# Reshaping a nanobody for a Kurthia zopfii regulator

The target is a post-transcriptional regulator from Kurthia zopfii, or possibly one domain of it.

Target sequence: MVNFESLFREVHSVLQMKTKDFENQGVRNITEETVWQYLLEKKWKDHDEEDLRMYKIVSDIFSLSKDQIVVYQQQGKVIDDAPIIELNADEIAALLEE

Starting nanobody, numbered sequentially along the chain: QVQLVESGGGLVQPGGSLRLSCAASGIIFAFYPTGWYRQAPGKQRELVARSYIFEPPDYADSVKGRFTISRDNDKSTVYLQMNSLKPEDTAVYYCNILKYRNGVEYPDDSWGQGTQVTVSS

Co-folded model of the target and the binder:
């Protein structure tokens, strides 16, 4: 059984360091949740049969570059100008095509 | 596929309290933010509370200060404590995990049956 309290305590510490590093590089409005959100969407979207282990999570956090997170933030801002509560997942996907 | 089971609804007088529970299948539940939604007859489903992983929860203005979302990741369960209930809170309440597409948050396509909350004298 995975001990989620212990896992997230350790992950929280690593995320704090990474977000501070991004802030020092000039990334504005970066949060631990945004970094986590990026990883869930872009790195771990299929993590159902491979247990995400501490070493993998930590490695992926440290590997994340400024450019990746800035591009990700900008994509979210484009959609935030639209009334999101009126769009479902398919409509959002259509707005973000290629 | 995520399966969601809401419970804890019922009939309550104005000013009363209820605690809703949402049980999710699958260990992945702990990694995703969750939300509570409600849908009154003839209205669109609306988000009332969100529980994040590394940030404090947030709430719709209409329930702020009265509702409290919490989660127990080891039990794959999210809760909604509803206090000071009003007739306007009458709705079917649903939980869902929140996913992302290119930085935009949306609820998963899978919905449970919901749990009815009725506030009347």
């Amino acid at each position: 059984m995975v001990n989620f309290e212990s896992l997230f305590r350790e992950v929280h510490s690593v995320l704090q360091m990474k977000t501070k590093d991004f802030e020092n590089q000039g990334v504005r409005n970066i949060t631990e949740e945004t970094v986590w959100q990026y990883l869930l969407e872009k790195k771990w979207k299929d993590h159902d049969e491979e247990d995400l282990r501490m070493y993998k999570i930590v490695s992926d956090i440290f590997s994340l570059s400024k450019d990746q997170i800035v591009v990700y933030q900008q994509q979210g801002k484009v959609i935030d100008d639209a009334p999101i509560i009126e769009l479902n997942a398919d409509e959002i996907a259509a707005l973000l095509e290629e | 596929q995520v399966q969601l089971v809401e419970s804890g609804g019922g009939l309550v007088q104005p000013g009363g309290s209820l605690r809703l529970s949402c049980a999710a299948s699958g260990i992945i539940f702990a990694f995703y933010p969750t939300g509570w939604y409600r849908q009154a007859p003839g209205k669109q489903r609306e988000l009332v509370a969100r529980s994040y992983i590394f940030e404090p929860p947030d709430y719709a203005d209409s329930v702020k200060g009265r509702f409290t979302i919490s989660r127990d990741n080891d039990k794959s369960t999210v809760y909604l404590q509803m206090n000071s209930l009003k007739p306007e809170d009458t709705a079917v309440y649903y939980c869902n995990i929140l996913k992302y597409r290119n930085g935009v948050e949306y609820p998963d396509d899978s919905w449970g049956q919901g749990t009815q909350v009725t506030v009347s004298s």

All structures and binding outcomes here are computed predictions, not laboratory measurements.

## The three CDR loops

Q: Do A30L and P33L, both in CDR1, raise predicted binding?

A: No, they lower it sharply. The binder's Ala30 rests on the target's Phe4, and its Pro33 grazes the target's Glu33. The mutant cannot be placed reliably, so neither leucine can be singled out.

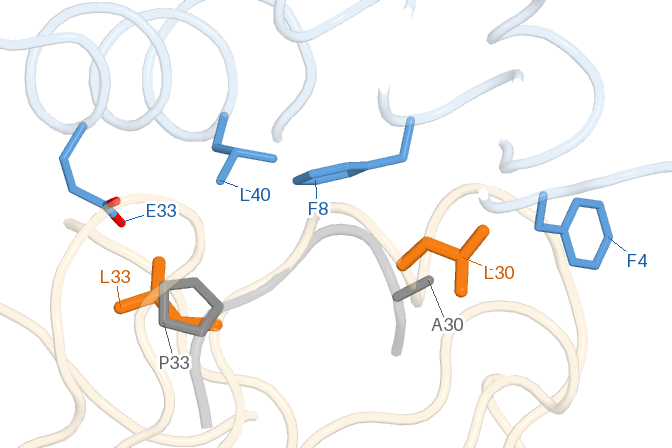
A30L and P33L near the target's Phe4 and Glu33, with old side chains gray, new ones orange and target residues blue. Dashes in these pictures mark polar contacts in a single prediction; a bond that most other predictions lack is treated as absent in the text.

Q: Should A30R in CDR1 and E55S in CDR2 be kept?

A: They are optional; predicted binding barely moves. Arg30 adds the target's Phe8 and a salt bridge to Glu49, while Ser55 gives up Glu55's contacts with the target's Thr31 and Glu33. The pose shifts, and gains and losses may cancel. The starting design remains the incumbent.

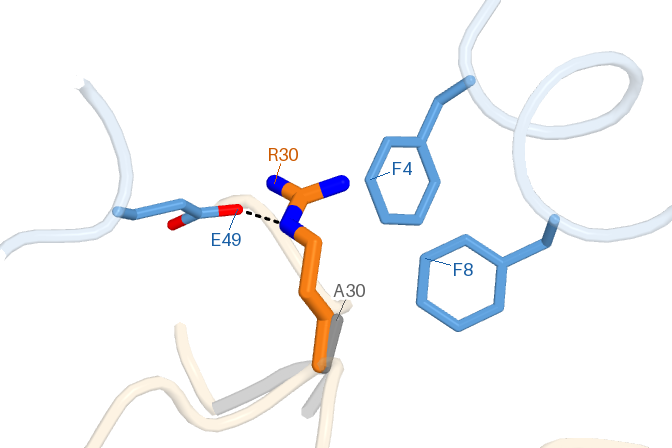
A30R with the target's Phe4, Phe8 and Glu49.

Q: What happens to affinity with Y100R in CDR3?

A: Predicted affinity rises, making this mutant the incumbent. Tyr100 lies against the target's Gln37 and Glu41; Arg100 keeps Gln37 and trades Glu41 for Tyr72. The binder's Pro33 also reaches Gln37. A positive charge plausibly suits this acidic neighborhood, although no salt bridge appears.

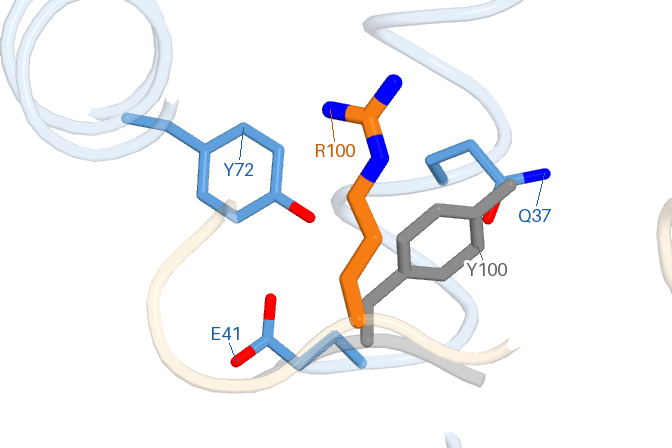
Y100R with the target's Gln37, Glu41 and Tyr72.

Q: Verdict on Y32R in CDR1 with N102F in CDR3?

A: Strongly detrimental in the model. Tyr32 touches the target's Leu40 and hydrogen-bonds to Glu49, while Asn102 bonds to the target's Glu41 and Lys42. No credible pose emerges, and either replacement could be responsible.

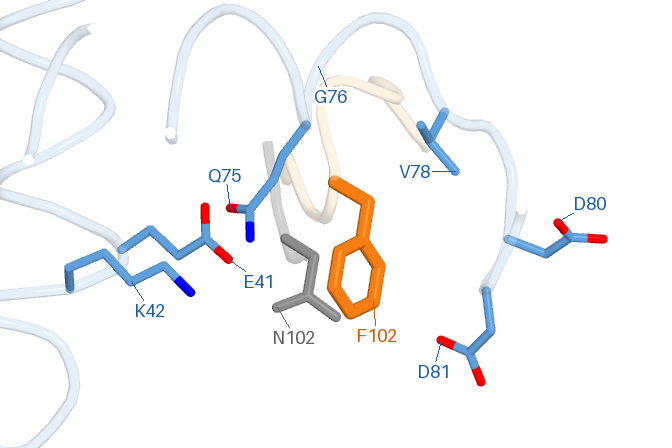
N102F overlaid on the earlier pose, near the target's Glu41 and Lys42.

## CDR1 and CDR2 around the target's Phe8 and Trp36

Q: Do Y32W and I53K strengthen predicted binding?

A: No, they weaken it greatly, leaving no dependable pose. Ile53, in CDR2, normally nestles against the target's Phe8 and Trp36. Burying a lysine there is probably costly, though the larger ring at binder position 32 may also clash.

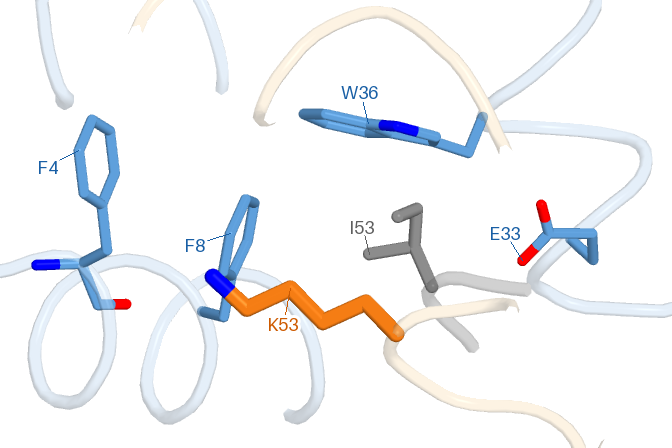
I53K overlaid on the earlier pose, near the target's Phe8 and Trp36.

Q: Should F31Y in CDR1 and V104R in CDR3 go forward?

A: Yes, they are predicted to boost binding, and both join the incumbent. Tyr31 keeps Phe31's contacts with the target's Phe4, Phe8, Trp36 and Leu52, but loses Leu7 and Leu40. Arg104 keeps Val104's contact with the target's Gly76 and drops Ile79. These thinner contacts don't explain the gain, and neither replacement is tested alone.

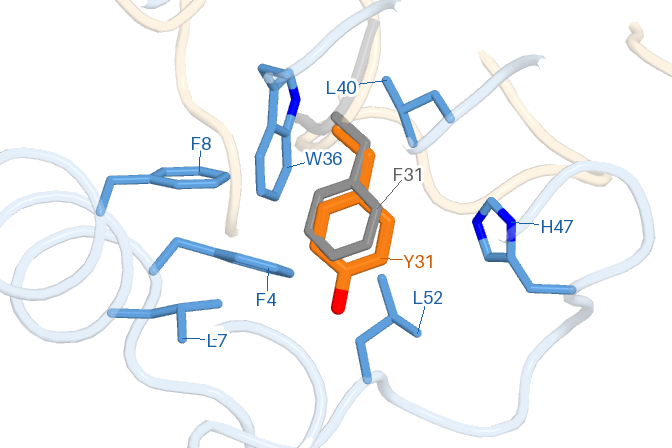
F31Y among the target's Phe4, Phe8, Trp36 and Leu52.

Q: How does affinity respond to I53T with G103T in CDR3?

A: Predicted affinity falls. The smaller Thr53 keeps the target's Phe8 but loses Trp36, and Thr103 lacks Gly103's backbone hydrogen bond to the target's Glu41. In the shifted pose, the binder's Arg100 forms a salt bridge with Glu41, evidently too little to compensate.

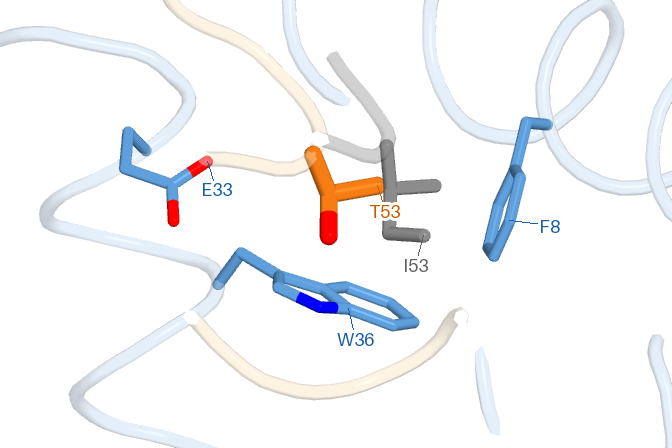
I53T with the target's Phe8, Glu33 and Trp36.

Q: Verdict on A30Y with E55N?

A: Detrimental, by prediction. Tyr30 touches the target's Phe4 and Phe8, which Ala30 already does in the incumbent. Asn55 swaps a hydrogen bond to the target's Thr31 for a backbone bond to Glu33. The binder's Tyr31 loses Phe4 and its Ile53 loses Phe8, perhaps crowded by the new ring.

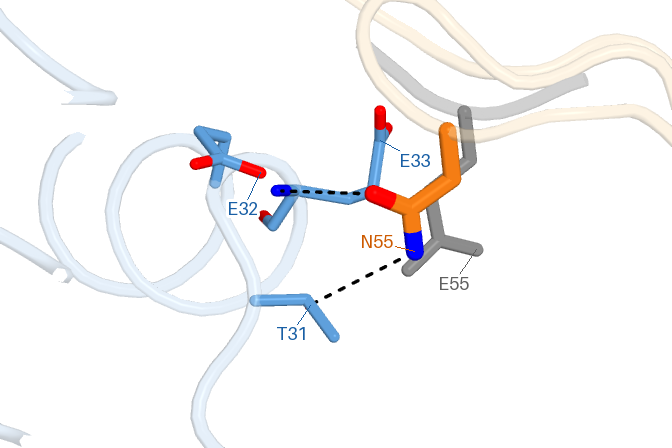
E55N with the target's Thr31, Glu32 and Glu33.

## The CDR3 tip and the rim of the interface

Q: Do N102W and G103R raise modelled binding?

A: No, they cut it steeply. Both original residues bond to the target's Glu41 through the backbone, and both bonds vanish. Trp102 instead meets the target's Leu96, while Arg103 only brushes Gly76, Ile79 and Ala82. The loop seems to have lost its anchor.

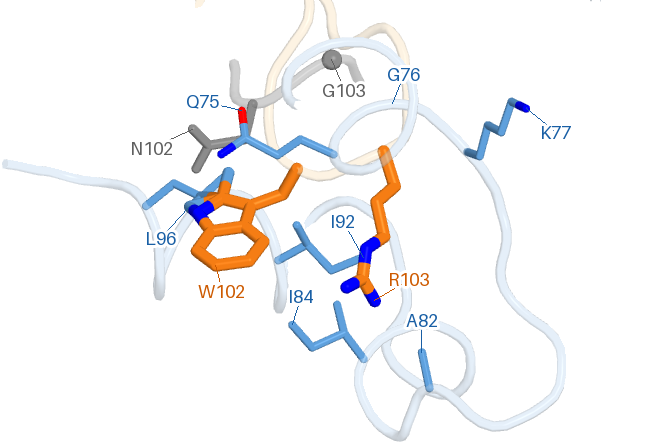
N102W and G103R near the target's Gly76, Ala82 and Leu96, with the old binder overlaid on the new pose.

Q: Are A30F and E55R worth keeping?

A: No, they are expected to undermine binding. Phe30 finds no partners beyond alanine's, and Arg55 loses the hydrogen bond to the target's Thr31 without forming a salt bridge to Glu33. The binder's framework residue Asn73 also lets go of the target's Phe4.

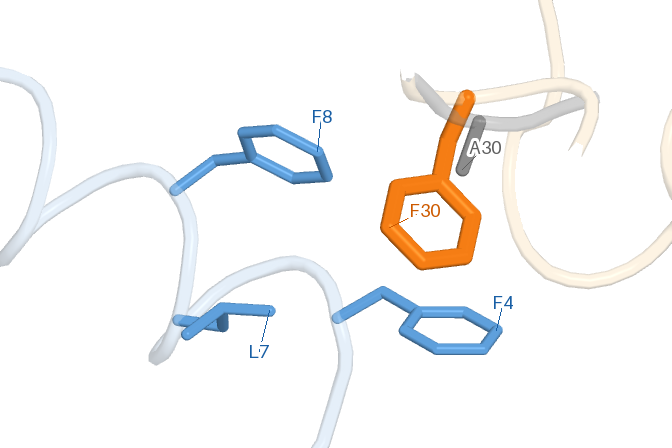
A30F with the target's Phe4, Leu7 and Phe8.

Q: What does I27P, in CDR1, do to affinity?

A: Predicted affinity drops. Ile27 only skims the target's Glu49, whereas Pro27 sits against Phe4. However, the binder's Ile28 loses Glu49 and its Asn73 loses Phe4. Proline's rigid backbone may bend the loop unfavorably.

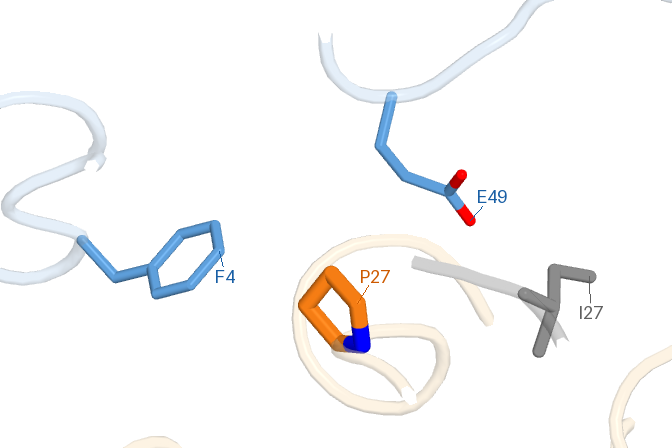
I27P near the target's Phe4 and Glu49, with the old binder overlaid on the new pose.

Q: Verdict on A30N with E55S?

A: Beneficial in the model, and this mutant becomes the incumbent. Asn30 keeps the target's Phe4 but not Phe8, and Ser55 keeps Glu33 but not Thr31. The binder's Ile27 gains Phe4, and its Ile28 moves from Glu49 to His47. Removing a negative charge beside Glu33 may help, but E55S brings no gain in the earlier pairing with A30R, so credit stays with the pair.

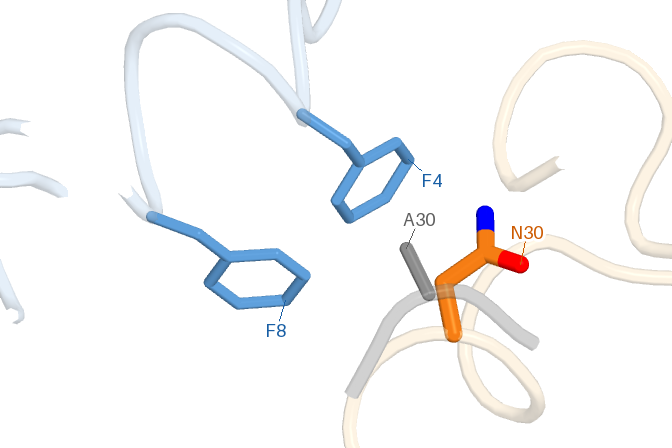
A30N with the target's Phe4 and Phe8.

## The core and its neighbors

Q: Does P33D improve predicted binding?

A: No, it lowers it drastically, and no trustworthy pose remains. The binder's Pro33 lies against the target's Gln37. Aspartate removes proline's backbone constraint and puts a negative charge near the target's Glu33; either could explain the loss.

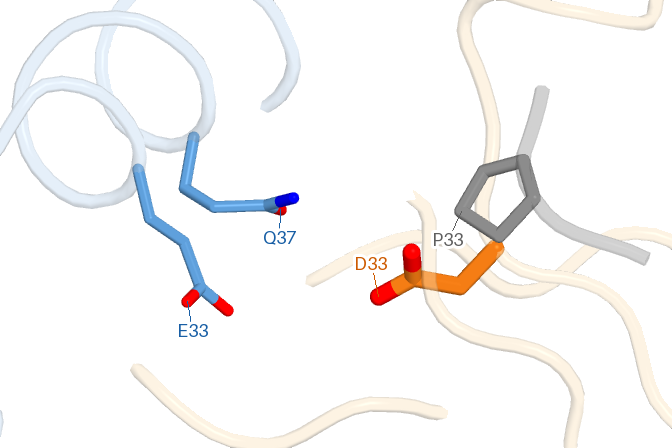
P33D with the target's Glu33 and Gln37.

Q: Should I27M and F54Y be adopted?

A: No, predicted binding suffers badly, with no convincing pose. Ile27 touches the target's Phe4, while Phe54, in CDR2, fills a pocket lined by Phe8, Val11, His12, Leu15, Glu32 and Trp36. That pocket may have no room for a hydroxyl, though the methionine cannot be cleared.

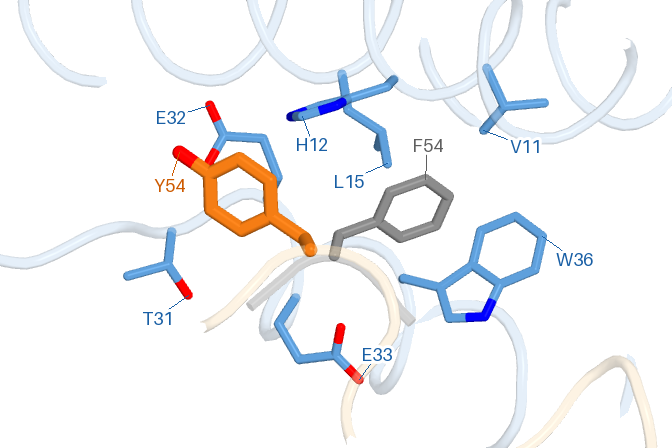
F54Y overlaid on the earlier pose, among the target's Val11, His12, Leu15 and Trp36.

Q: What happens to affinity with Y52K in CDR2 and G103K?

A: Predicted affinity plunges. Lys52 touches the target's Glu33 as Tyr52 does, and Lys103 exchanges glycine's backbone bond to Glu41 for a salt bridge. The pose shifts, pulling the binder's Arg100 off Tyr72 and its Arg104 off Gly76. Pairing charges does not seem to make up for the disturbed fit.

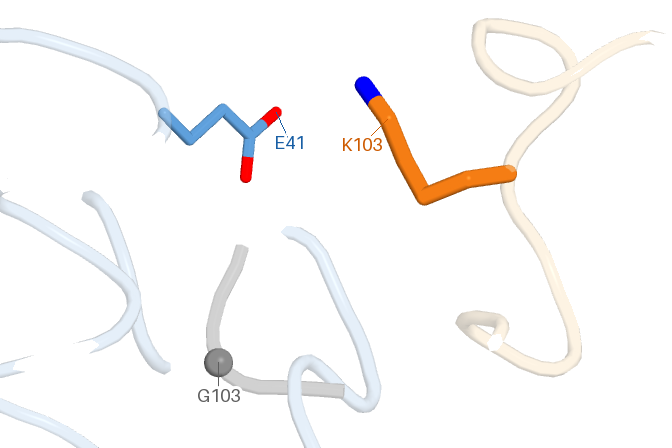
G103K beside the target's Glu41, with the old binder overlaid on the new pose.

Q: Verdict on Y31W with G103V?

A: Very detrimental, as computed. Trp31 keeps tyrosine's partners and adds the target's Trp44 and Glu49, but the binder adopts a different pose. Val103 loses the bond to the target's Glu41 and merely grazes Asp80. Extra contacts at one position can accompany a poorer complex.

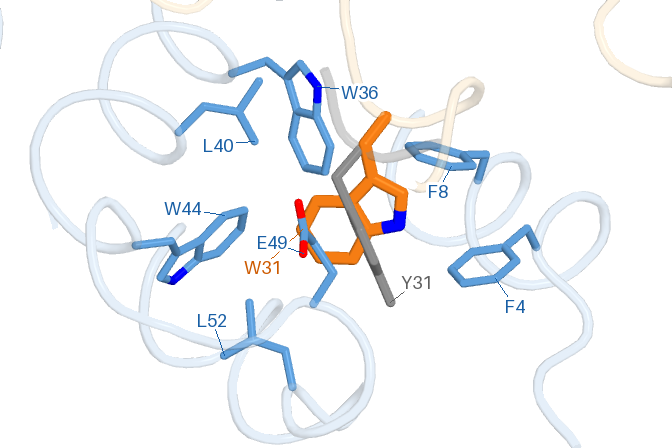
Y31W among the target's Phe4, Trp36, Trp44 and Glu49.

Q: Do Y31H and N102D increase predicted binding?

A: No, they reduce it heavily. His31 keeps the backbone bond to the target's Trp36 and touches Leu40, but abandons Phe4, Phe8 and Leu52. Asp102 loses the bond to the target's Glu41 as the pose shifts. Histidine may be too small and polar here, and Glu41 may repel aspartate.

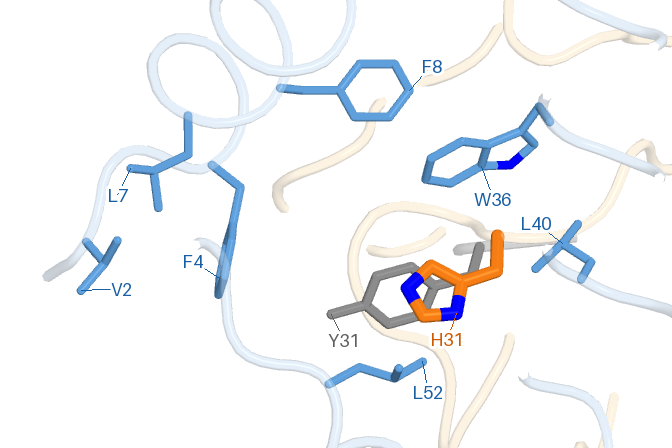
Y31H with the target's Phe4, Phe8, Trp36 and Leu40.

Q: Should I53L and F54S be carried forward?

A: No, they are predicted to damage binding severely, and the pose is unresolved. Both original residues touch the target's Phe8 and Trp36 and bond to Glu33 through the backbone. Serine probably leaves Phe54's pocket largely empty, though leucine's different shape may contribute.

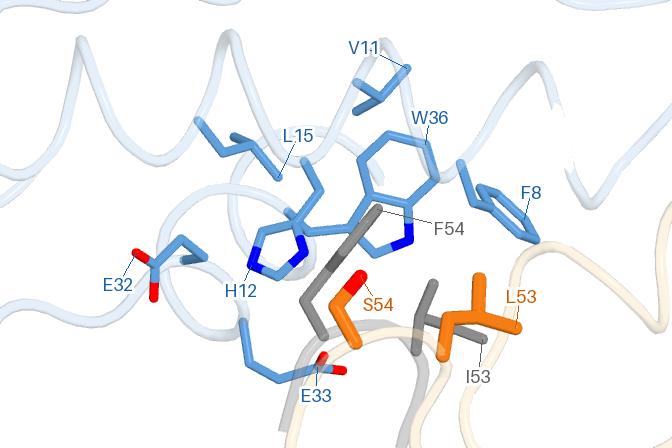
I53L and F54S overlaid on the earlier pose, near the target's Phe8, Leu15 and Trp36.

## What this target wants

The best design carries A30N, F31Y, E55S, Y100R and V104R. It has a confidently modelled interface and is predicted to bind far better than the start.

Final sequence: QVQLVESGGGLVQPGGSLRLSCAASGIIFNYYPTGWYRQAPGKQRELVARSYIFSPPDYADSVKGRFTISRDNDKSTVYLQMNSLKPEDTAVYYCNILKRRNGREYPDDSWGQGTQVTVSS

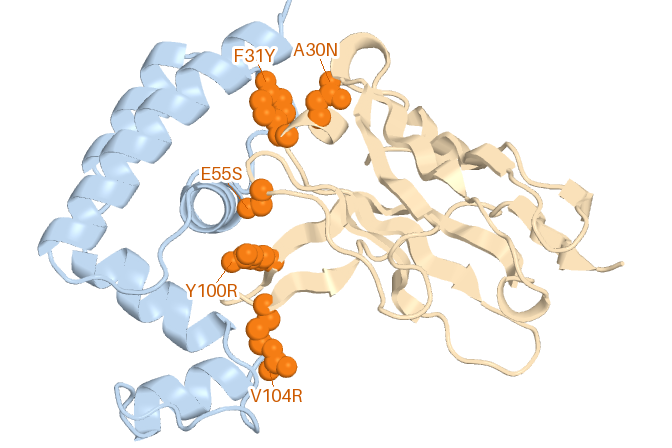
The final complex, with the target pale blue, the binder pale orange and side chains that differ from the start as orange spheres.

The predictions favor a hydrophobic core of Tyr31, Ile53 and Phe54 against the target's Phe8 and Trp36, with backbone hydrogen bonds to Trp36 and Glu33. Binder position 31 suits tyrosine or phenylalanine, and the design does best with Tyr32, Pro33, Ile53 and Phe54 left alone.

In CDR3, they favor arginine at 100, against the target's Gln37 and Tyr72, and accept it at 104. Asn102 and Gly103 hold the target's Glu41 through the backbone, and every mutant altering either scores worse. At the rim, small polar residues at binder positions 30 and 55 work well together.

The models argue against proline at binder position 27 and aspartate at 33. Less certainly, because these changes come in pairs, they disfavor aromatic rings at 30, polar residues at 53 or 54, and any side chain at 103.